Mutational analysis of a minibinder against an IscA/HesB family protein

The target was an IscA/HesB family protein from Desulfatitalea.

Target sequence: MLNVTDAAQERIARFFDDNEIKPIRVFMASRCGGSQMALALDSIHPDDATFEFAGIQYVVDKVFLELAQPIEIDFAGEGFKVTTALPSNGGCGGCGSSESCCS

Starting binder sequence: DNLSIMYMIPEQLGEEFEETVMRIALEGKSDDEIVRRLRVFSARELRKHGLGLSVEVNADYDPKYDETYIVIWFIDKNGEYYVAAALRFNN

Predicted starting complex, target first:
């Protein structure tokens, strides 16, 4: 399951006002202390699951999606935050005291 | 052609930031050079605009599809990471 908040949809729509509409890939990227979910433009690959919100396609590797769902894409003024149930957010800084954050 | 960039930056940074990121990506001779230049430029711009954010830039290679991703992370005072831009190179 993938959800895109209204704030995120609006910001993405503004990006595509001036750019060619392309699928948005949700993927795990490197950061200090581990990895975190990110977004990038990409094409649809054979092993993708696809989702559509407000005419924009989002793609996620099917195997990864099963591990990471539910995934939520949100926008804050600083940029996009992508959250997941996947325990690879094991850098617990800034996270509350929930089991999913610190395991 | 073999490069695409998604900009997700705070609106205060504007079009000039985006144009410079594109130029750095197109001029770069290696992933390391692009990462270094993006990191220096982004840090300077965040300081100039007084946003109170720090920056991290990393490259990730996906051998399955022979693609490289470069992500620009903005980090707030609480240590939370936000995606500010993502570059994708298709080899």
């Amino acid at each position: 399951m993938l959800n895109v908040t209204d704030a995120a949809q609006e910001r993405i729509a503004r990006f595509f006002d001036d750019n060619e509409i392309k699928p948005i890939r949700v993927f795990m990227a490197s950061r200090c202390g581990g990895s975190q979910m990110a977004l990038a433009l990409d094409s649809i690959h054979p092993d993708d699951a696809t989702f559509e919100f407000a005419g924009i396609q989002y793609v996620v590797d099917k195997v990864f999606l099963e591990l990471a769902q539910p995934i939520e894409i949100d926008f804050a003024g600083e940029g996009f935050k992508v959250t997941t149930a996947l325990p690879s957010n094991g850098g617990c800084g800034g996270c509350g005291s929930s089991e999913s954050c610190c395991s | 052609d073999n490069l695409s960039i998604m900009y997700m930056i705070p609106e205060q940074l504007g079009e000039e930031f985006e144009e410079t990121v594109m130029r750095i990506a197109l001029e770069g001779k290696s992933d390391d050079e692009i990462v270094r230049r993006l990191r220096v430029f982004s840090a300077r711009e965040l300081r100039k605009h007084g946003l109170g954010l720090s920056v991290e830039v990393n490259a990730d290679y996906d051998p399955k599809y022979d693609e490289t991703y470069i992500v620009i992370w903005f980090i707030d005072k609480n240590g939370e990471y936000y995606v500010a831009a993502a570059l994708r190179f298709n080899n």

None of these binders was made or assayed, so all structures and effects on binding are predictions.

The first variant, P10M, Y65M and Y81F, was predicted to weaken binding greatly. Two binder loops lost their packing: M10 only grazed target E78, and M65 left target H45. F81 kept the tyrosine's contacts with target R31 and Q36, so the loop changes were the more visible explanation. The starting design remained the current lead.

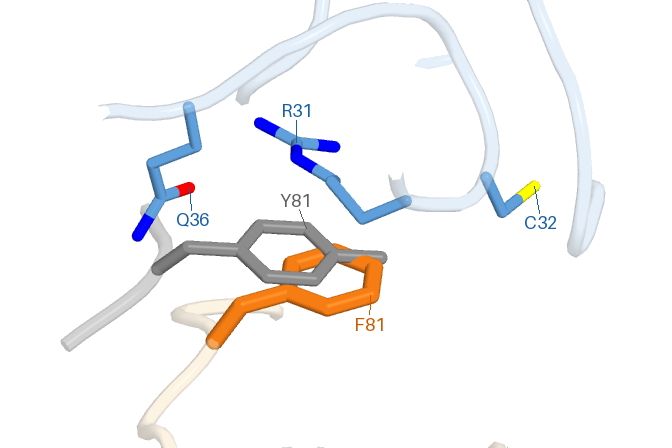
Y81F near target R31, C32 and Q36, with the old side chain gray, the new one orange and target residues blue. In every panel, a dashed line is a polar contact in that particular model; the description keeps to bonds found in a majority of the models.

Y7F, D31Y and R88H together were predicted to boost binding, and this variant became the current lead. In the binder's fourth strand, R88 had formed a salt bridge with target D42 but lay near the positive target K22. H88 hydrogen-bonded to D42 without that repulsion, which may have helped. F7 still packed on target F15, while helical position 31 had no stable target contact before or after.

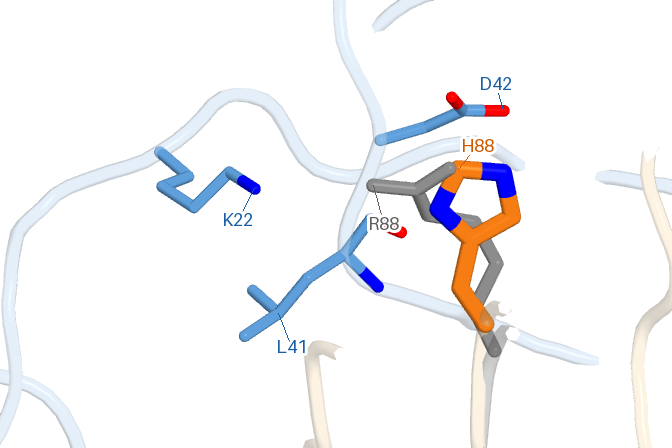
R88H with target K22, L41 and D42.

With N58Q, K64Y, Y65N and V83F, predicted affinity decreased. The longer Q58, in the second strand, lost a hydrogen bond to the backbone of target S30. Loop residue 64 gave up its salt bridge to target D47, and N65 moved from target H45, P46 and D47 to R25. New packing by Y64 on target D61, V63 and F64, and by F83 on target L39, apparently did not compensate.

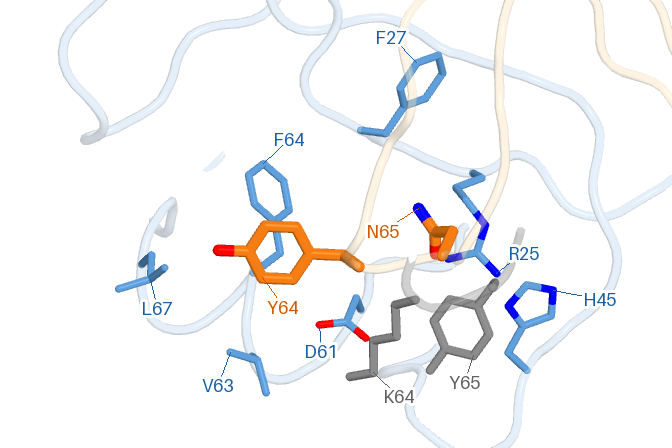
Y65N and K64Y, with the old binder overlaid on the new pose, near target R25, H45, D61, V63 and F64.

The modelled interaction also got weaker with E67Y, Y69R and H88E. In the third strand, Y69 had packed against target R25, F27, A40 and D42. R69 gained a salt bridge to D42 but kept only the F27 packing and brought positive charge near R25. E88 placed an acid beside the acidic D42. These repulsions may have outweighed a new hydrogen bond from Y67 to D42.

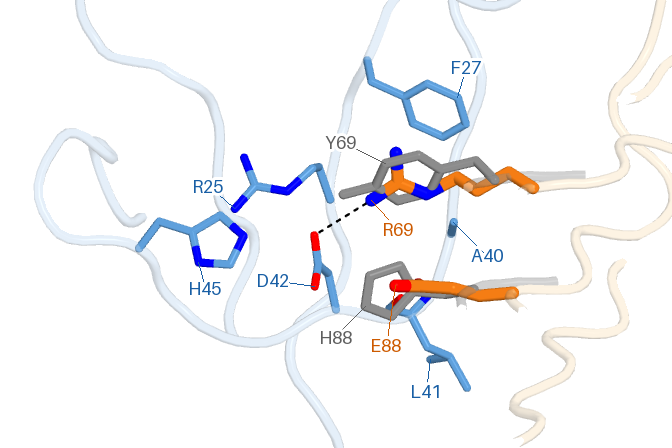
Y69R and H88E with target R25, F27, A40 and D42.

S4Y, M8Y, E56V and A86Q were predicted to diminish binding sharply. Y4 lost the serine's hydrogen bond to target K22, and Y8 touched target F80 but no longer L39. The short, nonpolar V56 could not reproduce the glutamate's hydrogen bond to the backbone of target C32. Q86 put a larger, polar group against the hydrophobic target L39 and A40. Any of these could have contributed.

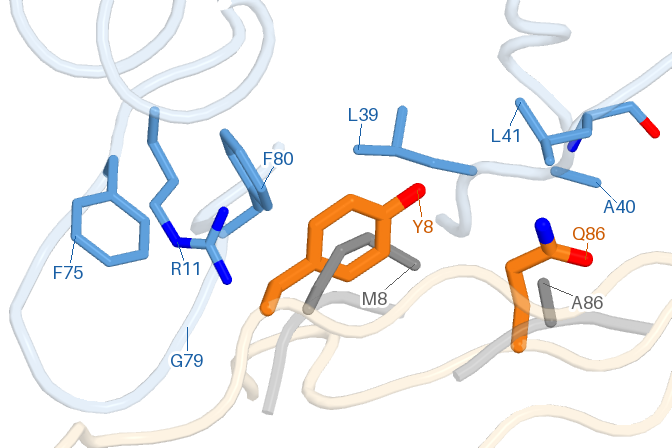
M8Y and A86Q with target L39, A40 and F80.

Predicted affinity increased with E45M and Y82I, and both were carried forward. The contacts did not explain the gain. Helical position 45 stayed clear of the target, and I82, in the fourth strand, only brushed target E78 and G79, whereas the tyrosine had packed on both and on target K81.

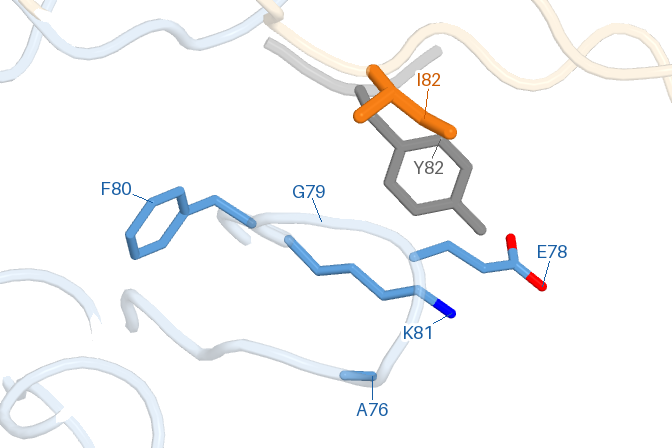
Y82I with target E78, G79 and K81.

M6V, M8W, E56F and W73Y were predicted to weaken binding. W8 reached more of the target's hydrophobic surface, adding I12, F15 and I24, but the shorter V6 in the first strand lost I24. F56 and Y73 gave up hydrogen bonds to the backbone of target C32 and S30, respectively, and binder N58 and D60 also lost bonds to S30. Disruption of this polar network was a plausible cause, although some new bonds formed nearby.

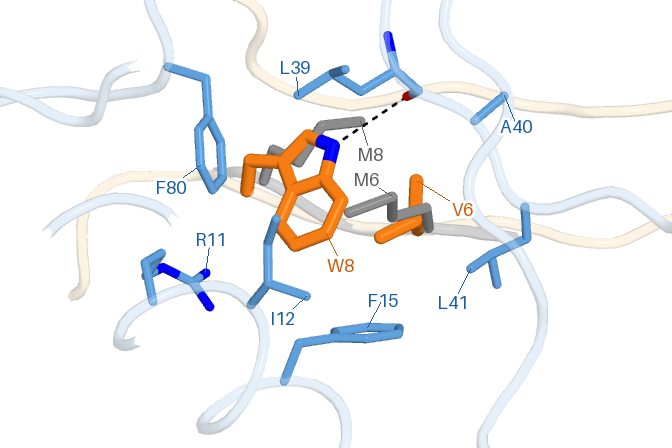
M8W and M6V with target I12, F15, L39 and F80.

The combination of M6I, Y65M and E67Q made the modelled interaction much weaker. Like valine, the branched I6 did not reach target I24. M65 kept target H45 but lost P46 and the hydrogen bond to D47. Q67 removed a negative charge near target D42, but also lost the hydrogen bond to H45.

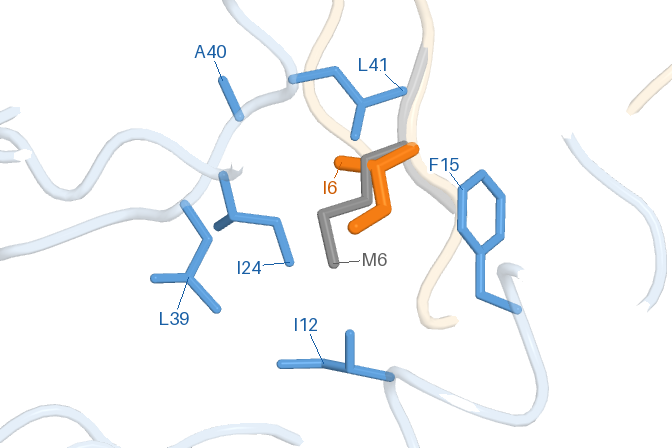
M6I with target F15, I24, A40 and L41.

Y69F with H88K left predicted affinity essentially unchanged, and the current lead was retained. F69 kept the ring packing on target R25, F27 and A40 but lost contact with D42, while K88 formed a salt bridge to that aspartate. Either the tyrosine's hydroxyl was dispensable or the lysine offset its loss.

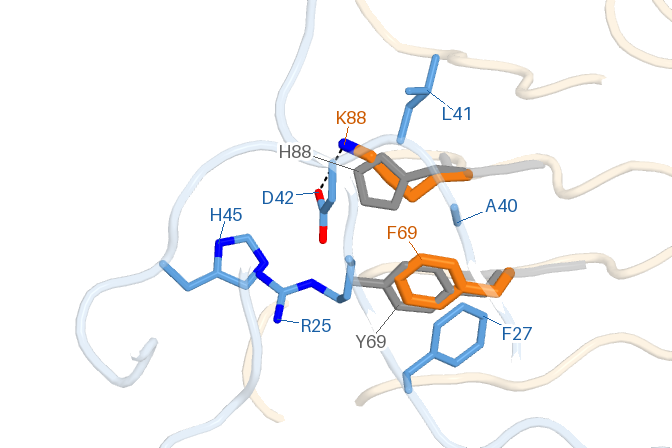
Y69F and H88K with target R25, F27, A40 and D42.

F7M and A86K were predicted to diminish binding severely. Binder F7 had packed on target F15, and A86, in the fourth strand, on target A40. The variant could not be placed reliably on the target, so its contacts were unknown. A long, charged lysine may fit poorly where two alanines met, but its effect could not be separated from the loss of the ring at position 7.

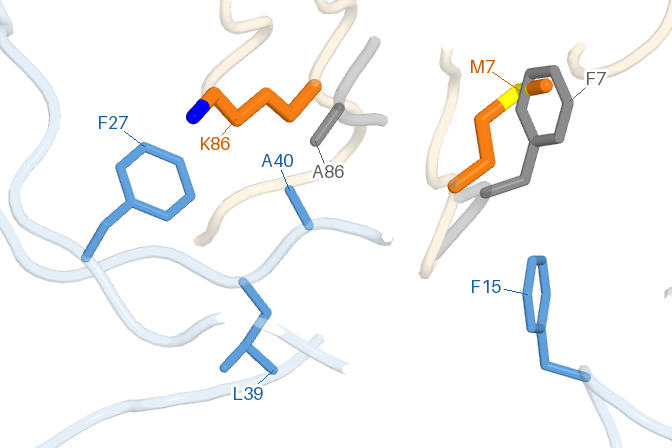
A86K and F7M with target F15, L39 and A40.

Predicted affinity fell with V57S and D60L, both in the second strand. D60 had hydrogen-bonded to the side chain and backbone of target S30. Leucine, whose side chain cannot form such bonds, packed on target F27 instead, probably a poor exchange. Position 57 made no stable target contact, though serine might have affected the strand itself.

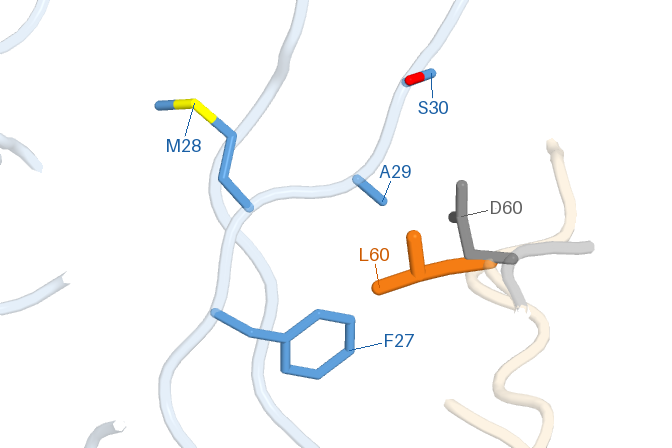
D60L with target F27, A29 and S30.

E56D, Y69I and Y81E produced a large decrease in predicted affinity, even though D56 and E81 both formed salt bridges with target R31. I69 still packed on target F27 and A40 but lost R25 and D42, and E81 lost the tyrosine's backbone hydrogen bond to target Q36. Charge pairing appeared to be no substitute for the two aromatic residues.

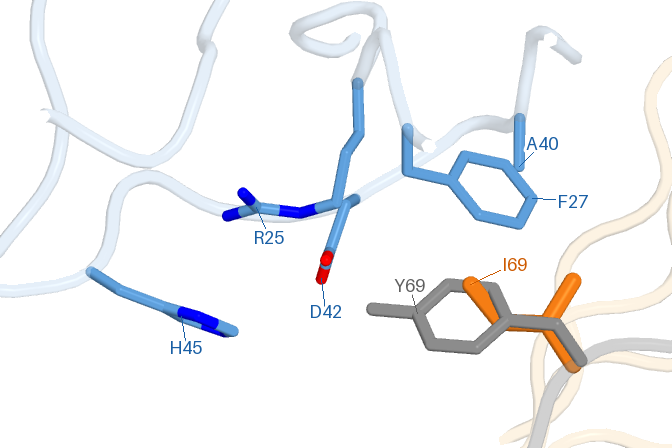
Y69I with target R25, F27, A40 and D42.

Y65A, Y69I, W73T and H88N were together predicted to weaken binding. A65 scarcely reached target H45, and I69 again lost target R25 and D42. T73 hydrogen-bonded to target Q36 but lacked the tryptophan's bond to S30 and its packing on A38. N88 preserved a hydrogen bond to D42, so removal of three aromatic side chains at 65, 69 and 73 seemed the likelier cause.

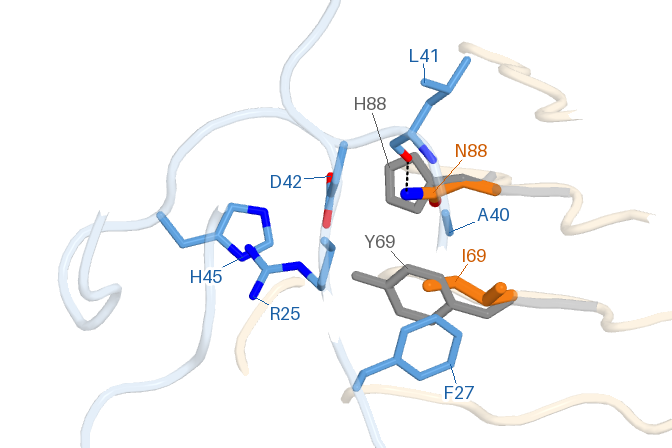
Y69I and H88N with target F27, A40, L41 and D42.

The modelled interaction got far weaker with E56D, N58W, Y69L and Y81L, and the binder shifted on the target. D56 paired with target R31 but lost C32, the bulky W58 left target S30, and L69 retained only target F27. L81 kept the tyrosine's contacts. Binder M6 also moved off target F15 and I24, so the disturbance extended beyond the mutated sites.

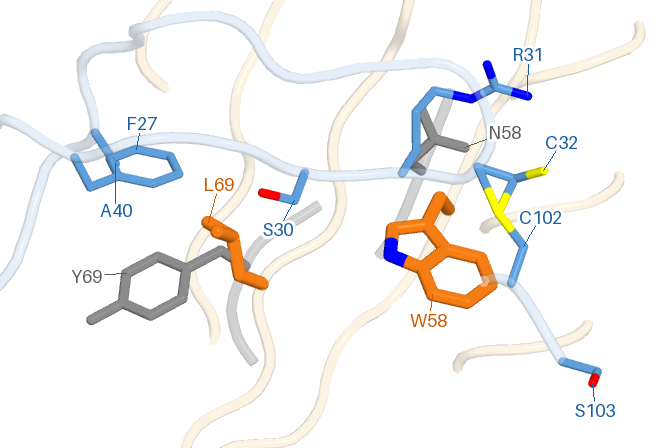
Y69L and N58W with target F27, S30, R31 and A40.

Y81H and H88F, both in the fourth strand, were predicted to diminish binding greatly. H81 kept the earlier contacts and added a hydrogen bond to target R31. F88 gained packing on target F27 and A40 but could not hydrogen-bond to D42. That loss, along with the detachment of binder N58 from target S30, may have contributed.

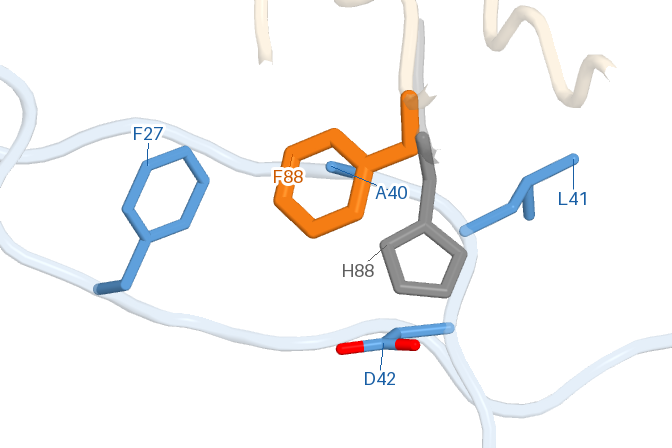
H88F with target F27, A40 and D42.

Predicted affinity dropped steeply with R39K, V57P, N58D and E80P. Helical R39 had contacted target S103, which K39 did not, and D58 traded its hydrogen bond to target S30 for packing on R31. P57 made no stable contact and P80 packed on target K81, but both lay in strands, which proline may have distorted because it lacks a backbone NH.

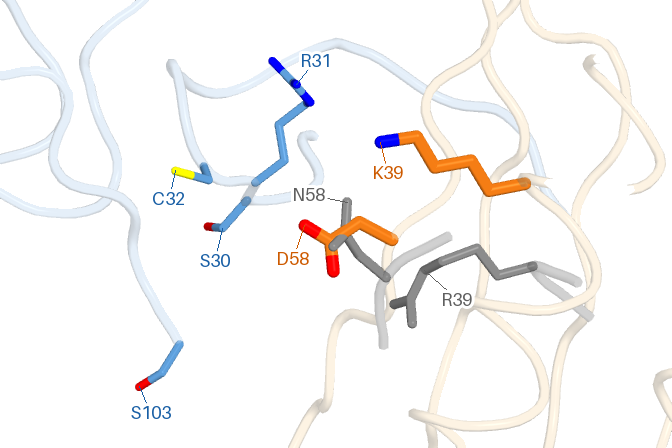
N58D and R39K with target S30, R31 and S103.

V57S with W73N was also predicted to weaken binding greatly. In the third strand, the small N73 hydrogen-bonded to target Q36 but lost the indole's packing on Q36 and A38 and its bond to the S30 backbone. This suggested a need for the large ring, although S57, again without target contact, may have shared the responsibility.

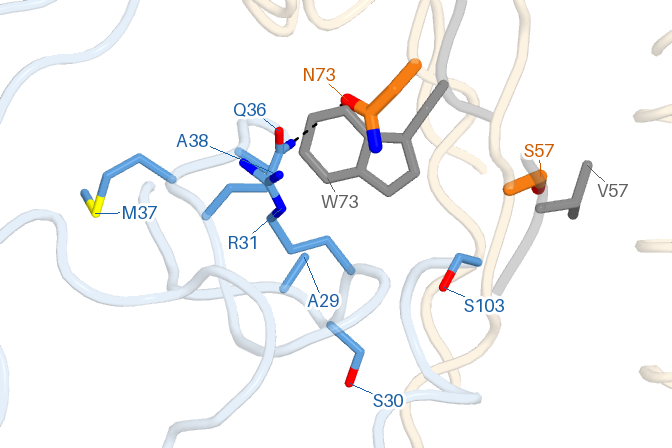
W73N and V57S with target S30, Q36 and A38.

Y69L and Y81W made the modelled interaction much weaker. L69 packed on target F27 and A40 but, like isoleucine, missed R25 and D42. The larger W81 packed on target R31 and Q36 without the backbone hydrogen bond to Q36, and binder E56 lost its hold on R31 and the C32 backbone, possibly through crowding.

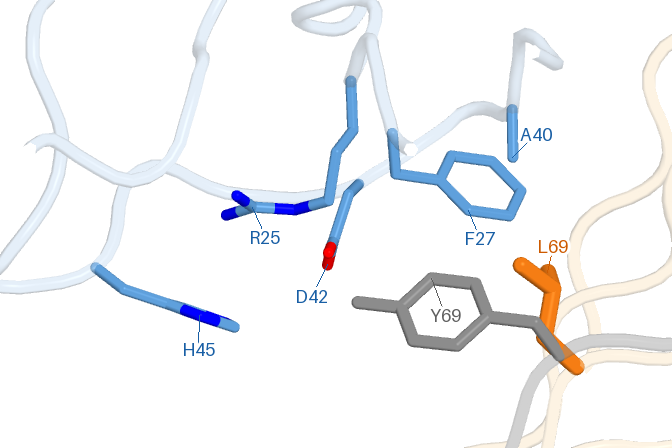
Y69L with target R25, F27, A40 and D42.

D1S, I9A, Q12E and I82Y were predicted to strengthen binding, and this variant became the current lead. The restored Y82 packed along target A76, E78, G79 and K81. Loop residue A9 made a backbone hydrogen bond to target R11, which I9 had only grazed, while positions 1 and 12 stayed off the target. Because gains had accompanied both the removal and the return of Y82, its own contribution remained unresolved.

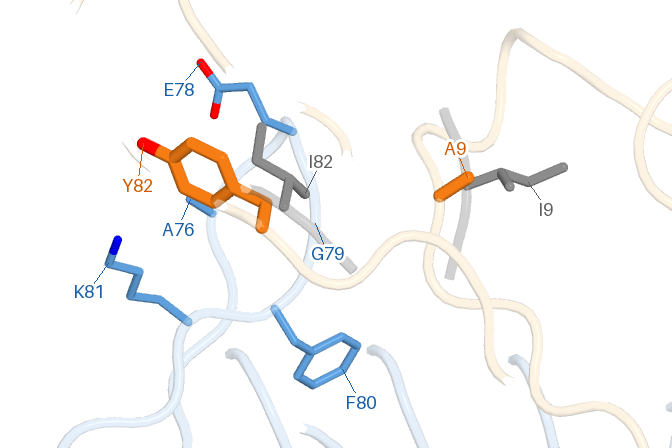
I82Y and I9A with target A76, E78, G79 and K81.

This variant was the best overall, with a confidently modelled interface and far higher predicted affinity than the start. It retained D1S, Y7F, I9A, Q12E, D31Y, E45M and R88H.

Final binder sequence: SNLSIMFMAPEELGEEFEETVMRIALEGKSYDEIVRRLRVFSARMLRKHGLGLSVEVNADYDPKYDETYIVIWFIDKNGEYYVAAALHFNN

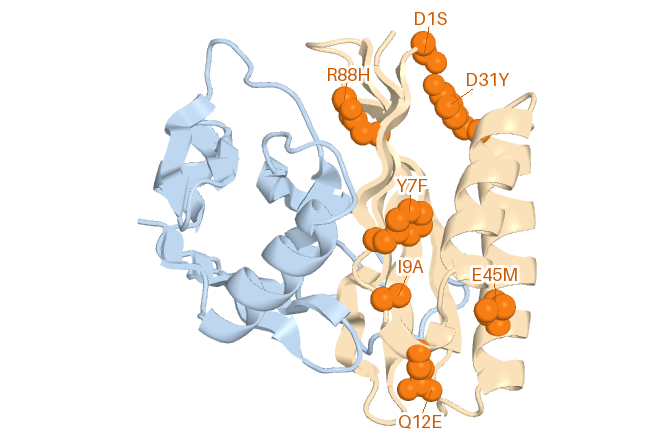
The final complex, with the target pale blue, the binder pale orange and side chains differing from the start as orange spheres.

Since mutations were always combined, preferences at single positions were inferred. On the target's hydrophobic surface, the predictions favored methionine at binder positions 6 and 8 against F15, I24, L39 and F80, a ring at 7 against F15, and a small residue at 86 against A40. Along target S30 to C32, they favored hydrogen bonding by binder E56, N58, D60 and W73, with tyrosine at 81 beside target R31 and Q36. Elsewhere, they favored tyrosine at 65 against target H45, an aromatic ring at 69 over target F27, and a hydrogen-bond donor such as histidine or lysine at 88 facing target D42. They disfavored branched residues at 6, aliphatic residues at 69, acidic or nonpolar residues at 88, prolines in the strands, and trading aromatic packing for salt bridges.